The target is a DUF3320 domain-containing protein from Bradyrhizobium.

Target sequence: MKAAPASVAQPDRDRFYDVGYRGTLRSMVDHVVETEGPIYFDVLVDRIARAHGCMRSGETVQKIVASSLGRNRFPTTNEGEREVIWPQDAAERSLSPYRGAGGRDHGGIPLPELAGLVGLLRSAGLEETEEIIRGMQEHFGLGRLAASTRERFEEAVAAAN

Starting minibinder: SLSIEEKIELLEERYEELKEYFDIVLDIEKDEDNVTIVFMIYNDNFPNGGLFEDFEDFGLHATVPKDNEEELEKVLREINRIFDRMDELLAQ

Structure prediction before any mutation:
């Protein structure tokens, strides 16, 4: 499920570039991380930008969100160049319970959580890698399985062991 | 003397170094007619807390026409002055 920054504070687009808005913005950032994490940083930025009225997720917004997130306040991991932000009490960073699609695009769900989905499919009786990949395709409602999406699902299968 | 573009590039290099020690945001975007400069200092995340007490929270969000080089240089000079102070504090 996508986190809702507006649930913890009133978004105010006119104050986004106001240093006094730091506390409000930080509370929204923290809520998104604690509710939707593990989450890609770029997805976190999108959540904040959309809550502020479809602000562009440009470099300025990214820098302001990164500053509000702060260093070392939340555990992080990397998937290549994409940074994954974890809830503060996350014990493991290789696997995460799958929380359903919740309107999320499959490309916006970190590999540890997709590996959780692989685990659920295995528990439902899918054993072969091809069966699991097709189960993931069906789960996300994908009519075609692009080569890049298949490769990513294969990475999730590998991450699940 | 340096062009405006070269001054911007040098400023951005200083920012990349200083952001490792101070909670600052610098972003300079250019469109067809204007340069937009966002510069912010947040004091609540300094690595040593009150070590840099001389800096209050600061925010600048300026949109300046490209042909107004005098105003652009003034803004860049103000930010450089702040960066000079940050360098001094790090050298202590």
């Amino acid at each position: 499920m996508k986190a809702a920054p507006a649930s913890v504070a009133q978004p105010d687009r006119d104050r986004f570039y106001d240093v006094g808005y730091r506390g409000t913005l930080r509370s929204m950032v923290d809520h998104v991380v604690e509710t939707e994490g593990p989450i890609y940083f770029d997805v976190l930025v999108d959540r904040i930008a959309r809550a502020h009225g479809c602000m562009r997720s440009g470099e300025t917004v990214q820098k302001i969100v990164a500053s509000s997130l702060g260093r070392n306040r939340f555990p992080t991991t990397n998937e290549g160049e994409r940074e994954v932000i974890w809830p503060q009490d996350a014990a493991e960073r290789s696997l995460s319970p799958y929380r359903g699609a919740g309107g999320r695009d499959h490309g916006g769900i970190p590999l540890p959580e997709l590996a959780g989905l692989v685990g659920l499919l295995r528990s439902a009786g899918l054993e072969e890698t091809e069966e699991i990949i097709r189960g993931m395709q069906e789960h996300f409602g994908l009519g075609r399985l692009a080569a890049s999406t298949r490769e990513r699902f294969e990475e999730a299968v590998a991450a699940a062991n | 003397s340096l062009s405006i573009e070269e001054k911007i590039e040098l400023l951005e290099e200083r920012y990349e170094e200083l952001k490792e020690y101070f909670d600052i945001v610098l972003d300079i975007e250019k469109d067809e007619d204007n340069v937009t400069i966002v510069f912010m200092i947040y004091n609540d995340n300094f690595p040593n807390g009150g070590l840099f007490e001389d800096f209050e929270d600061f925010g600048l969000h300026a949109t300046v026409p490209k042909d107004n080089e005098e105003e652009l240089e003034k803004v860049l000079r103000e930010i450089n002055r702040i960066f000079d102070r940050m360098d001094e504090l790090l050298a202590q």

All structures, and all judgments of whether a swap raises, lowers or preserves binding, are computed rather than measured.

## Design 1

What does L26E + M40V, in the first two strands, do to the starting binder?

Prediction: It is expected to reduce affinity sharply. Binder L26 makes a backbone hydrogen bond to target K63, and M40 rests against target Y17, D18 and V19. The variant cannot be placed reliably, so its contacts are unknown. Valine may be too short to replace methionine here. The starting binder remains the working design.

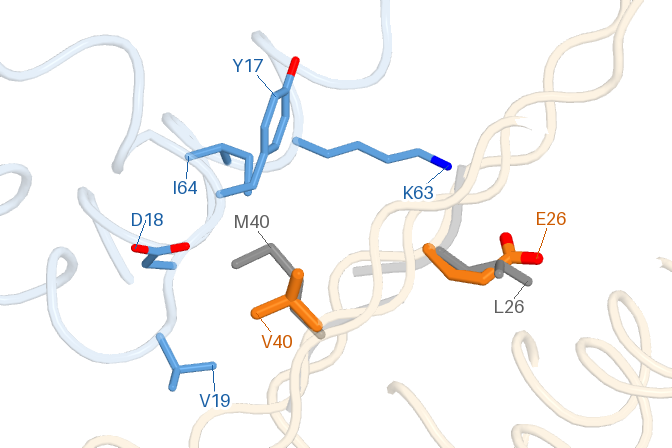
M40V and L26E, with old side chains in gray, new ones in orange, and target Y17, D18, V19, K63 and I64 in blue. Dashes in these pictures mark polar contacts in a single prediction; a bond that most other predictions lack is treated as absent in the text.

## Design 2

How does the binder fare with M40A + Y42F + D57Q?

Prediction: The combination is predicted to be strongly deleterious. All three original residues touch target V19, and binder Y42 also meets target R22. No dependable binding mode emerges afterward. Alanine could leave a hollow beside target V19, although the two loop swaps may contribute as well.

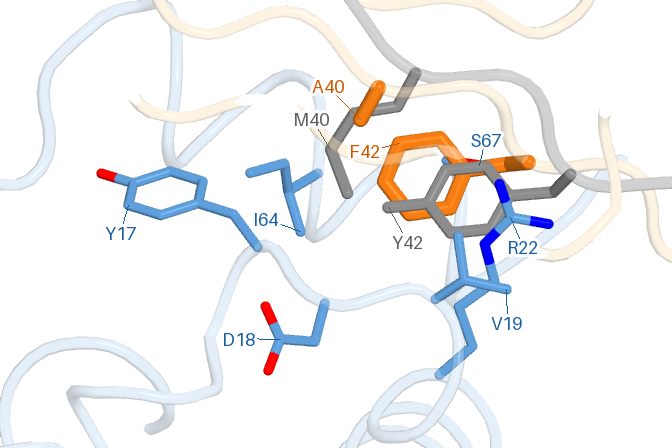
Y42F and M40A, shown with target Y17, D18, V19 and R22.

## Design 3

What follows from V25D + D44Y, in the first strand and a loop?

Prediction: Binding is predicted to diminish greatly. Binder V25 lies against target K63 and I64, while D44 forms salt bridges with target R22 and R26. The new arrangement is uncertain, but placing a charge beside isoleucine and removing the arginines' acidic partner are both plausible costs.

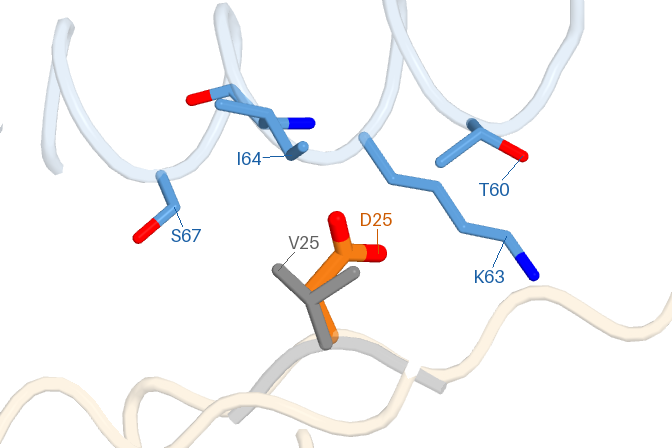
V25D overlaid on the working design's pose, with target T60, K63, I64 and S67.

## Design 4

Does D27Y + D44S, which replaces two aspartates, help or hurt?

Prediction: These swaps are predicted to destabilize the complex severely. Binder D27 hydrogen-bonds to target T60 and pairs with target K63, though it sits near the like charge of target E59. The variant has no trustworthy pose. Tyrosine may crowd this helix, and serine cannot keep the salt bridges of binder D44.

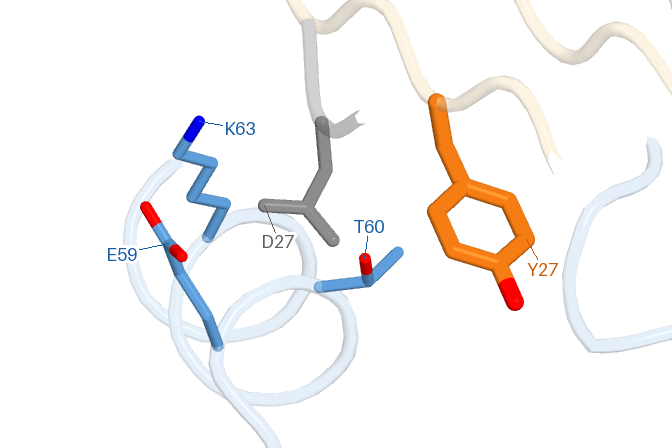
D27Y, shown with target E59, T60 and K63.

## Design 5

What is the effect of E20D + Y42N + N45S, spanning the first helix and a loop?

Prediction: Affinity is expected to fall steeply. Binder E20 forms a salt bridge and a backbone hydrogen bond with target R71, Y42 covers target V19 and R22, and N45 only grazes target R22 and R26. The new contacts are unresolved, but asparagine probably cannot cover as much surface as an aromatic ring.

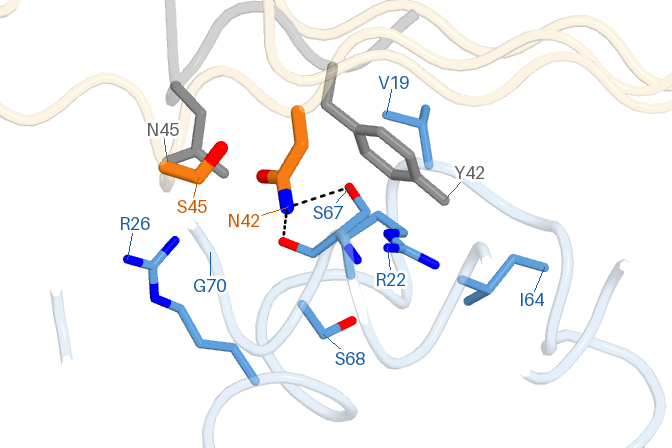
Y42N and N45S, with target residues including V19, R22 and R26.

## Design 6

How does E29D + Y42D + N45S compare with the working design?

Prediction: It is predicted to diminish binding markedly, leaving no convincing docked structure. Binder E29 hydrogen-bonds to target T60 from the first strand, and aspartate has less reach. An acid at binder position 42 might seem suited to target R22, but it would be a poor neighbor for the nonpolar target V19.

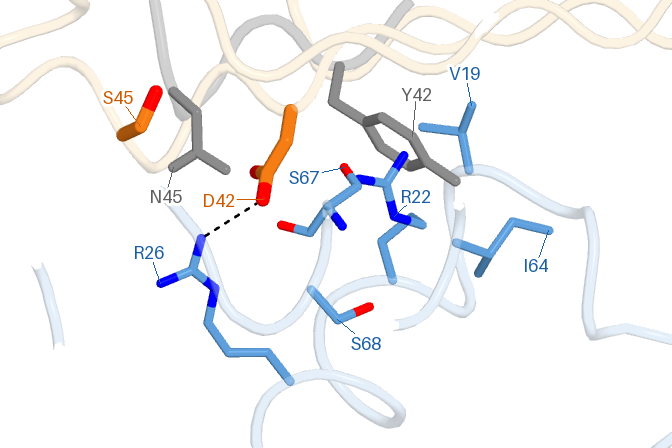
Y42D and N45S, shown with target V19, R22 and R26.

## Design 7

What happens when one loop receives Y42E + D44L?

Prediction: The pair is predicted to be highly deleterious. The binder gives up both the ring lying on target V19 and R22 and the aspartate paired with target R22 and R26. Its new placement is unreliable. Moving the loop's negative charge two positions apparently does not make up for these losses.

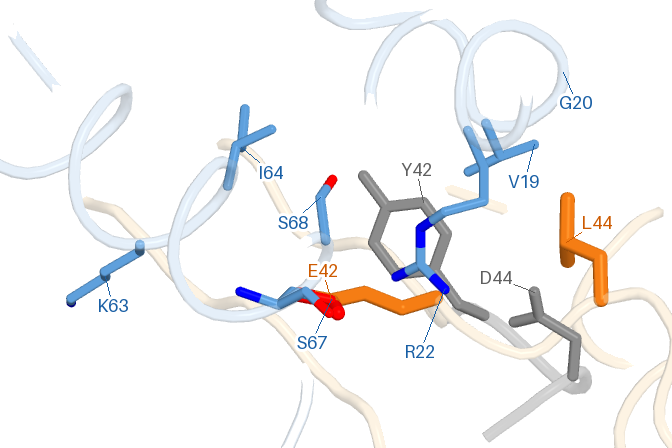
Y42E and D44L superimposed on the working design's pose, with target V19, R22 and S67.

## Design 8

Where does E20I + D27Y + I41M lead?

Prediction: The trio is expected to reduce affinity substantially. Binder E20 and D27 pair with target R71 and K63, respectively, while I41 in the second strand scarcely reaches target V19. Tyrosine's bulk is again a suspect, but without a credible model of the new complex, no swap can be singled out.

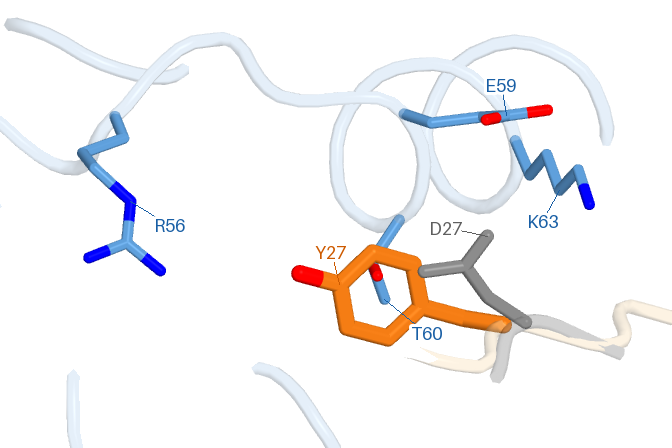
D27Y laid over the working design's pose, with target R56, E59, T60 and K63.

## Design 9

What comes of V38S + H61F, in the second and third strands?

Prediction: A large destabilization of the complex is predicted. Binder V38 and H61 both lean on target Y17, and V38 also touches target T60. The variant's contacts cannot be assigned. Serine may supply too little packing surface, or phenylalanine may fit poorly where a polar ring sat.

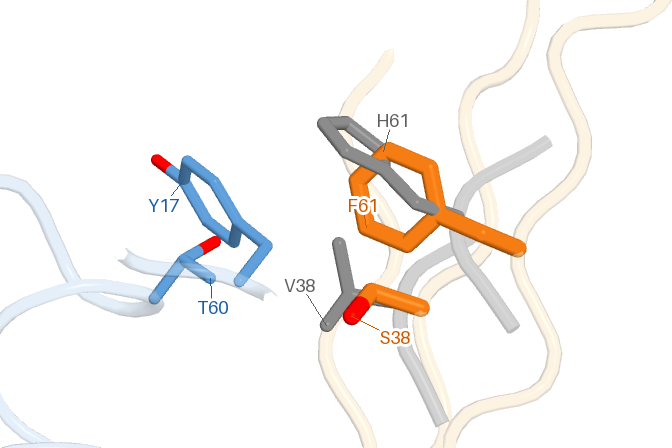
H61F and V38S overlaid on the working design's pose, with target Y17 and T60.

## Design 10

How does the binder respond to K19E + F58N, in the first helix and third strand?

Prediction: Binding is predicted to diminish sharply, with no reliable pose. Binder K19 makes a backbone hydrogen bond to target R71, and F58 only brushes target V19. These contacts do not explain so large an effect. Losing phenylalanine might disturb the binder's own fold.

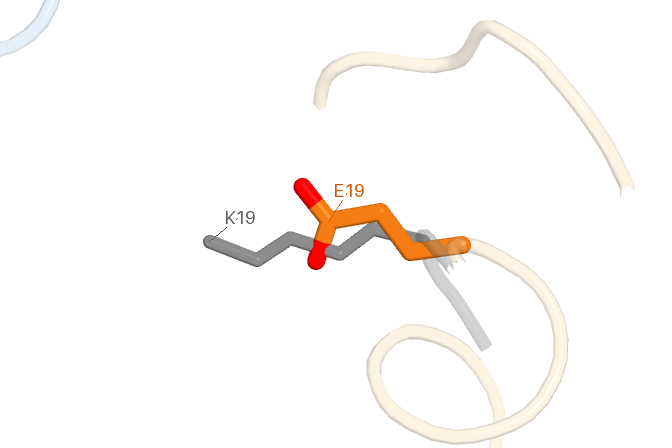
K19E, with no target residue close enough to be drawn.

## Design 11

What does V38T + M40L do in the second strand?

Prediction: It is expected to enhance affinity. Binder T38 keeps the contact with target T60 but leaves target Y17. Binder L40 stays on target V19 and trades target Y17 and D18 for I64. Leucine plausibly suits the space between two aliphatic side chains, while threonine retains valine's strand-friendly branching, though their contributions are not separated. Both swaps enter the working design.

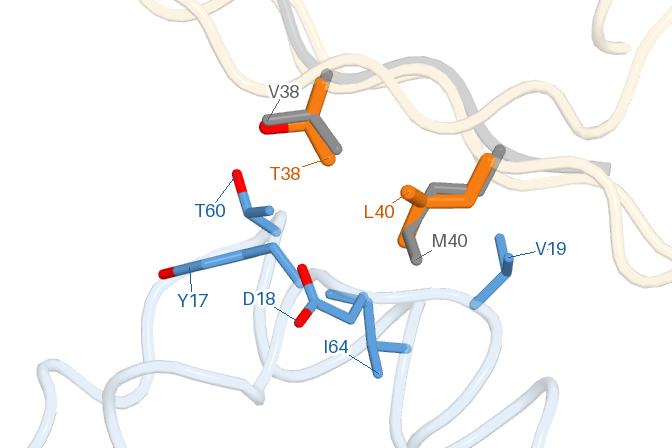
M40L and V38T, shown with target Y17, D18, V19, T60 and I64.

## Design 12

On this new background, what is the effect of Y42E + D44I + H61V?

Prediction: The set is predicted to destabilize the complex greatly. Binder Y42 now contacts target V19, R22 and S67, D44 pairs with target R22, and H61 meets target Y17. The variant cannot be positioned with confidence. As in design 7, removing the loop's ring and aspartate together is a likely cost.

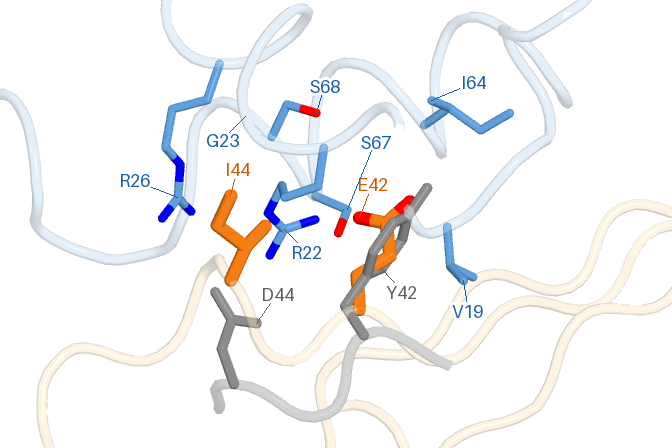
Y42E and D44I laid over the working design's pose, with target V19, R22, R26 and S67.

## Design 13

Is T38Q + H61I a gain or a loss?

Prediction: It is predicted to be strongly deleterious. Binder T38 sits against target T60 and H61 against target Y17, and what replaces these contacts is unclear. Glutamine may be too long for the first site, and isoleucine may be the wrong shape for the second.

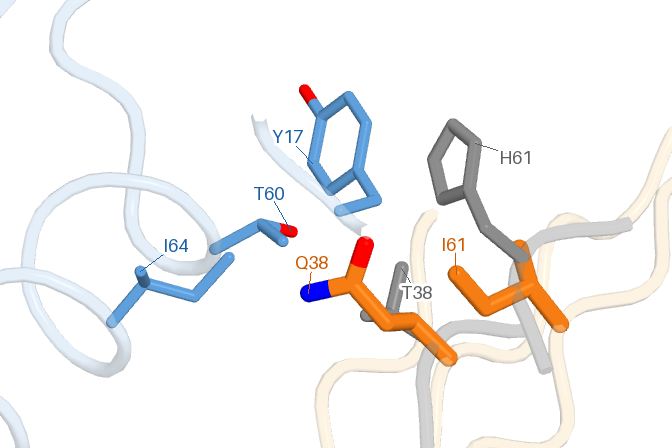
H61I and T38Q superimposed on the working design's pose, with target Y17, T60 and I64.

## Design 14

What follows from D23Q + D27R, in the first strand and the loop before it?

Prediction: The swaps are expected to reduce affinity drastically. Binder D23 forms a salt bridge with target R22 and a hydrogen bond with target S67, while D27 engages target T60 and K63. No dependable pose results. Arginine could crowd the target helix and repel its K63.

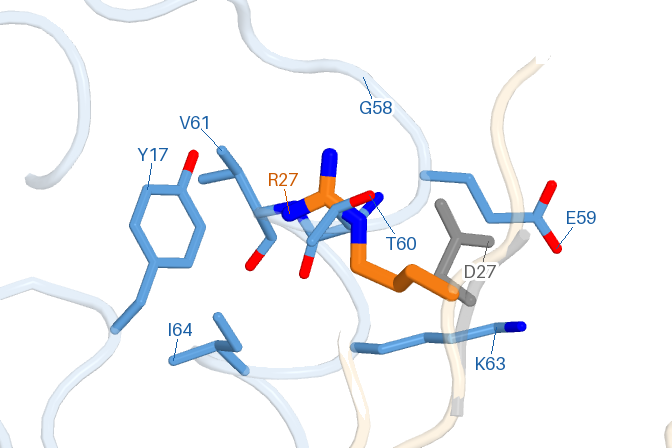
D27R overlaid on the working design's pose, with target E59, T60 and K63.

## Design 15

How does G59Q + H61R, in the third strand, affect the complex?

Prediction: It is predicted to stabilize the complex. Binder G59 hardly reaches target V19, whereas Q59 nestles against target D18 and V19, hydrogen-bonding to D18 and to the backbone of V19. Binder R61 preserves the contact with target Y17. Elsewhere, binder D27 gains a hydrogen bond to the backbone of target T60, and Y42 loses touch with target S67.

Glutamine's reach and amide group offer a likely explanation, although it is not tested alone. The working design takes both swaps.

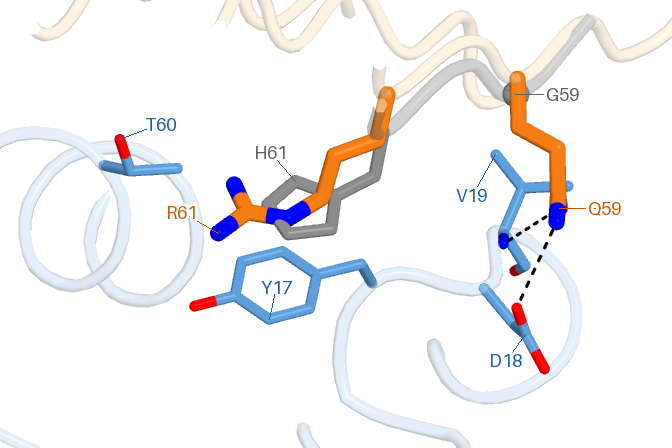
G59Q and H61R, shown with target Y17, D18, V19 and T60.

## Design 16

What happens with E20K + D23H + D27A, which replaces three acidic residues?

Prediction: The combination is predicted to boost binding. The salt bridges to target R71, R22 and K63 from these positions disappear, along with their hydrogen bonds. Binder K20 and H23 make no lasting target contact, and A27 simply rests on target T60. Binder E29 gains packing against target E59 and hydrogen bonds to the backbone of target E59 and T60, while V25 loses contact with target I64.

Alanine may relieve repulsion from target E59 and let the strand settle, but the three effects cannot be separated. All three swaps join the working design.

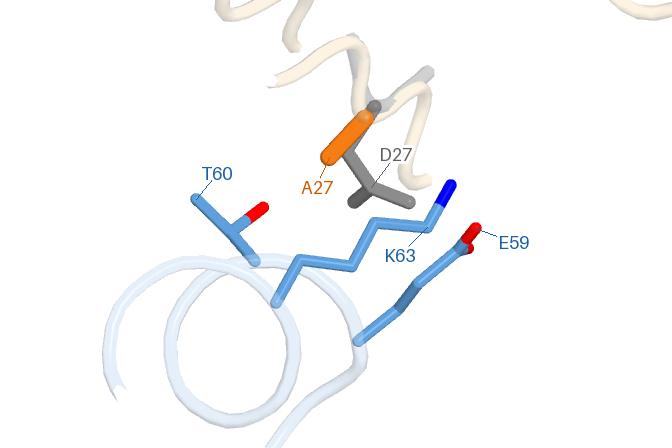
D27A, shown with target E59, T60 and K63.

## Design 17

What does Y42F + F46L do in the loop after the second strand?

Prediction: It is expected to reduce affinity. Binder F42 keeps tyrosine's contacts with target V19 and R22. Binder F46, however, lies against target R26, S68 and R73, and L46 finds no steady partner. Binder D44 also loses its salt bridge to target R26, and P47 its contact with target R73. This suggests that the ring at position 46 holds the loop in place, though Y42F may contribute. Neither swap is kept.

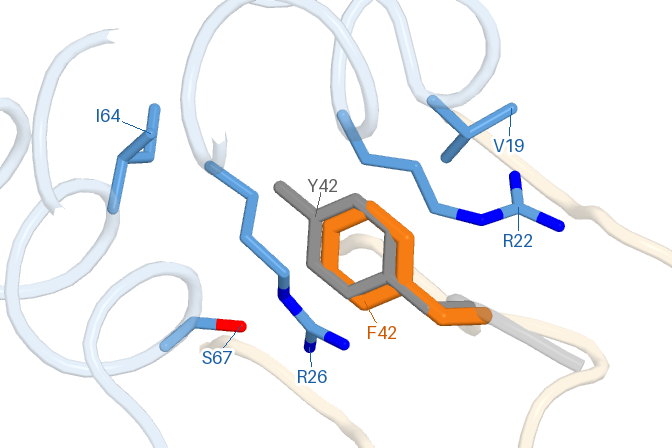
Y42F, shown with target V19, R22, R26, I64 and S67.

## Design 18

How does the binder fare with P47L + Q59M, in that loop and the third strand?

Prediction: The pair is predicted to diminish binding greatly. Binder P47 rests on target G70 and R73, whereas L47 has no persistent contact. Binder M59 merely skims target Y17, forfeiting glutamine's packing and hydrogen bonds at target D18 and V19.

Binder N43 gains a backbone hydrogen bond to target R22, but D44 parts from target R26, and F46 from target S68 and R73. Proline's rigidity probably shapes the loop, and methionine lacks glutamine's amide, so two sites may suffer at once. The working design is unchanged.

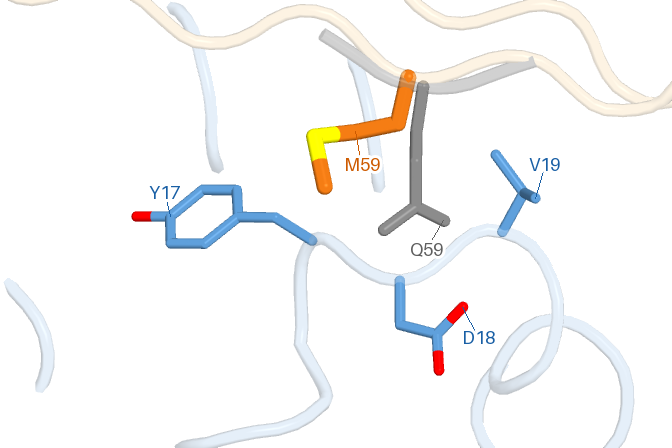
Q59M, shown with target Y17, D18 and V19.

## What the predictions favor

The best binder overall is design 16, carrying E20K + D23H + D27A + V38T + M40L + G59Q + H61R. It is predicted to bind far better than the start, and its interface is modelled with confidence.

Final sequence: SLSIEEKIELLEERYEELKKYFHIVLAIEKDEDNVTITFLIYNDNFPNGGLFEDFEDFQLRATVPKDNEEELEKVLREINRIFDRMDELLAQ

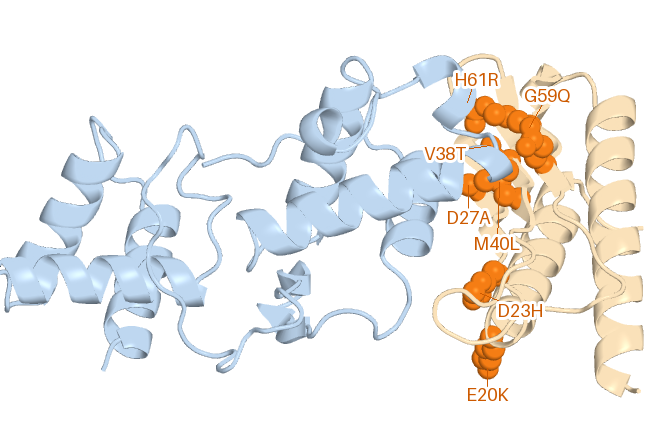
The whole final complex, with the target in pale blue, the binder in pale orange and side chains that differ from the start as orange spheres.

Because swaps always come in groups, preferences at single positions are inferences. Around target V19, the predictions favor nonpolar packing edged with hydrogen bonds: leucine at binder position 40 spanning target V19 and I64, an aromatic ring at 42, and glutamine at 59 reaching target D18 and the V19 backbone. Nearby, binder R61 covers target Y17.

Along the target helix bearing E59, T60 and K63, they favor compact side chains at binder V25, A27 and T38, with hydrogen bonds from E29 and the L26 backbone. At target R22, R26 and R73, they favor acidic binder residues D44 and D57, together with packing from aromatic F46 and rigid P47.

The predictions disfavor combinations that put a bulky residue at binder position 27, shrink 40 to valine or alanine, remove the ring at 42 or 46, or replace D44, P47 or Q59. Not every salt bridge needs preserving: the acids at binder positions 20, 23 and 27 can be replaced together while predicted binding improves.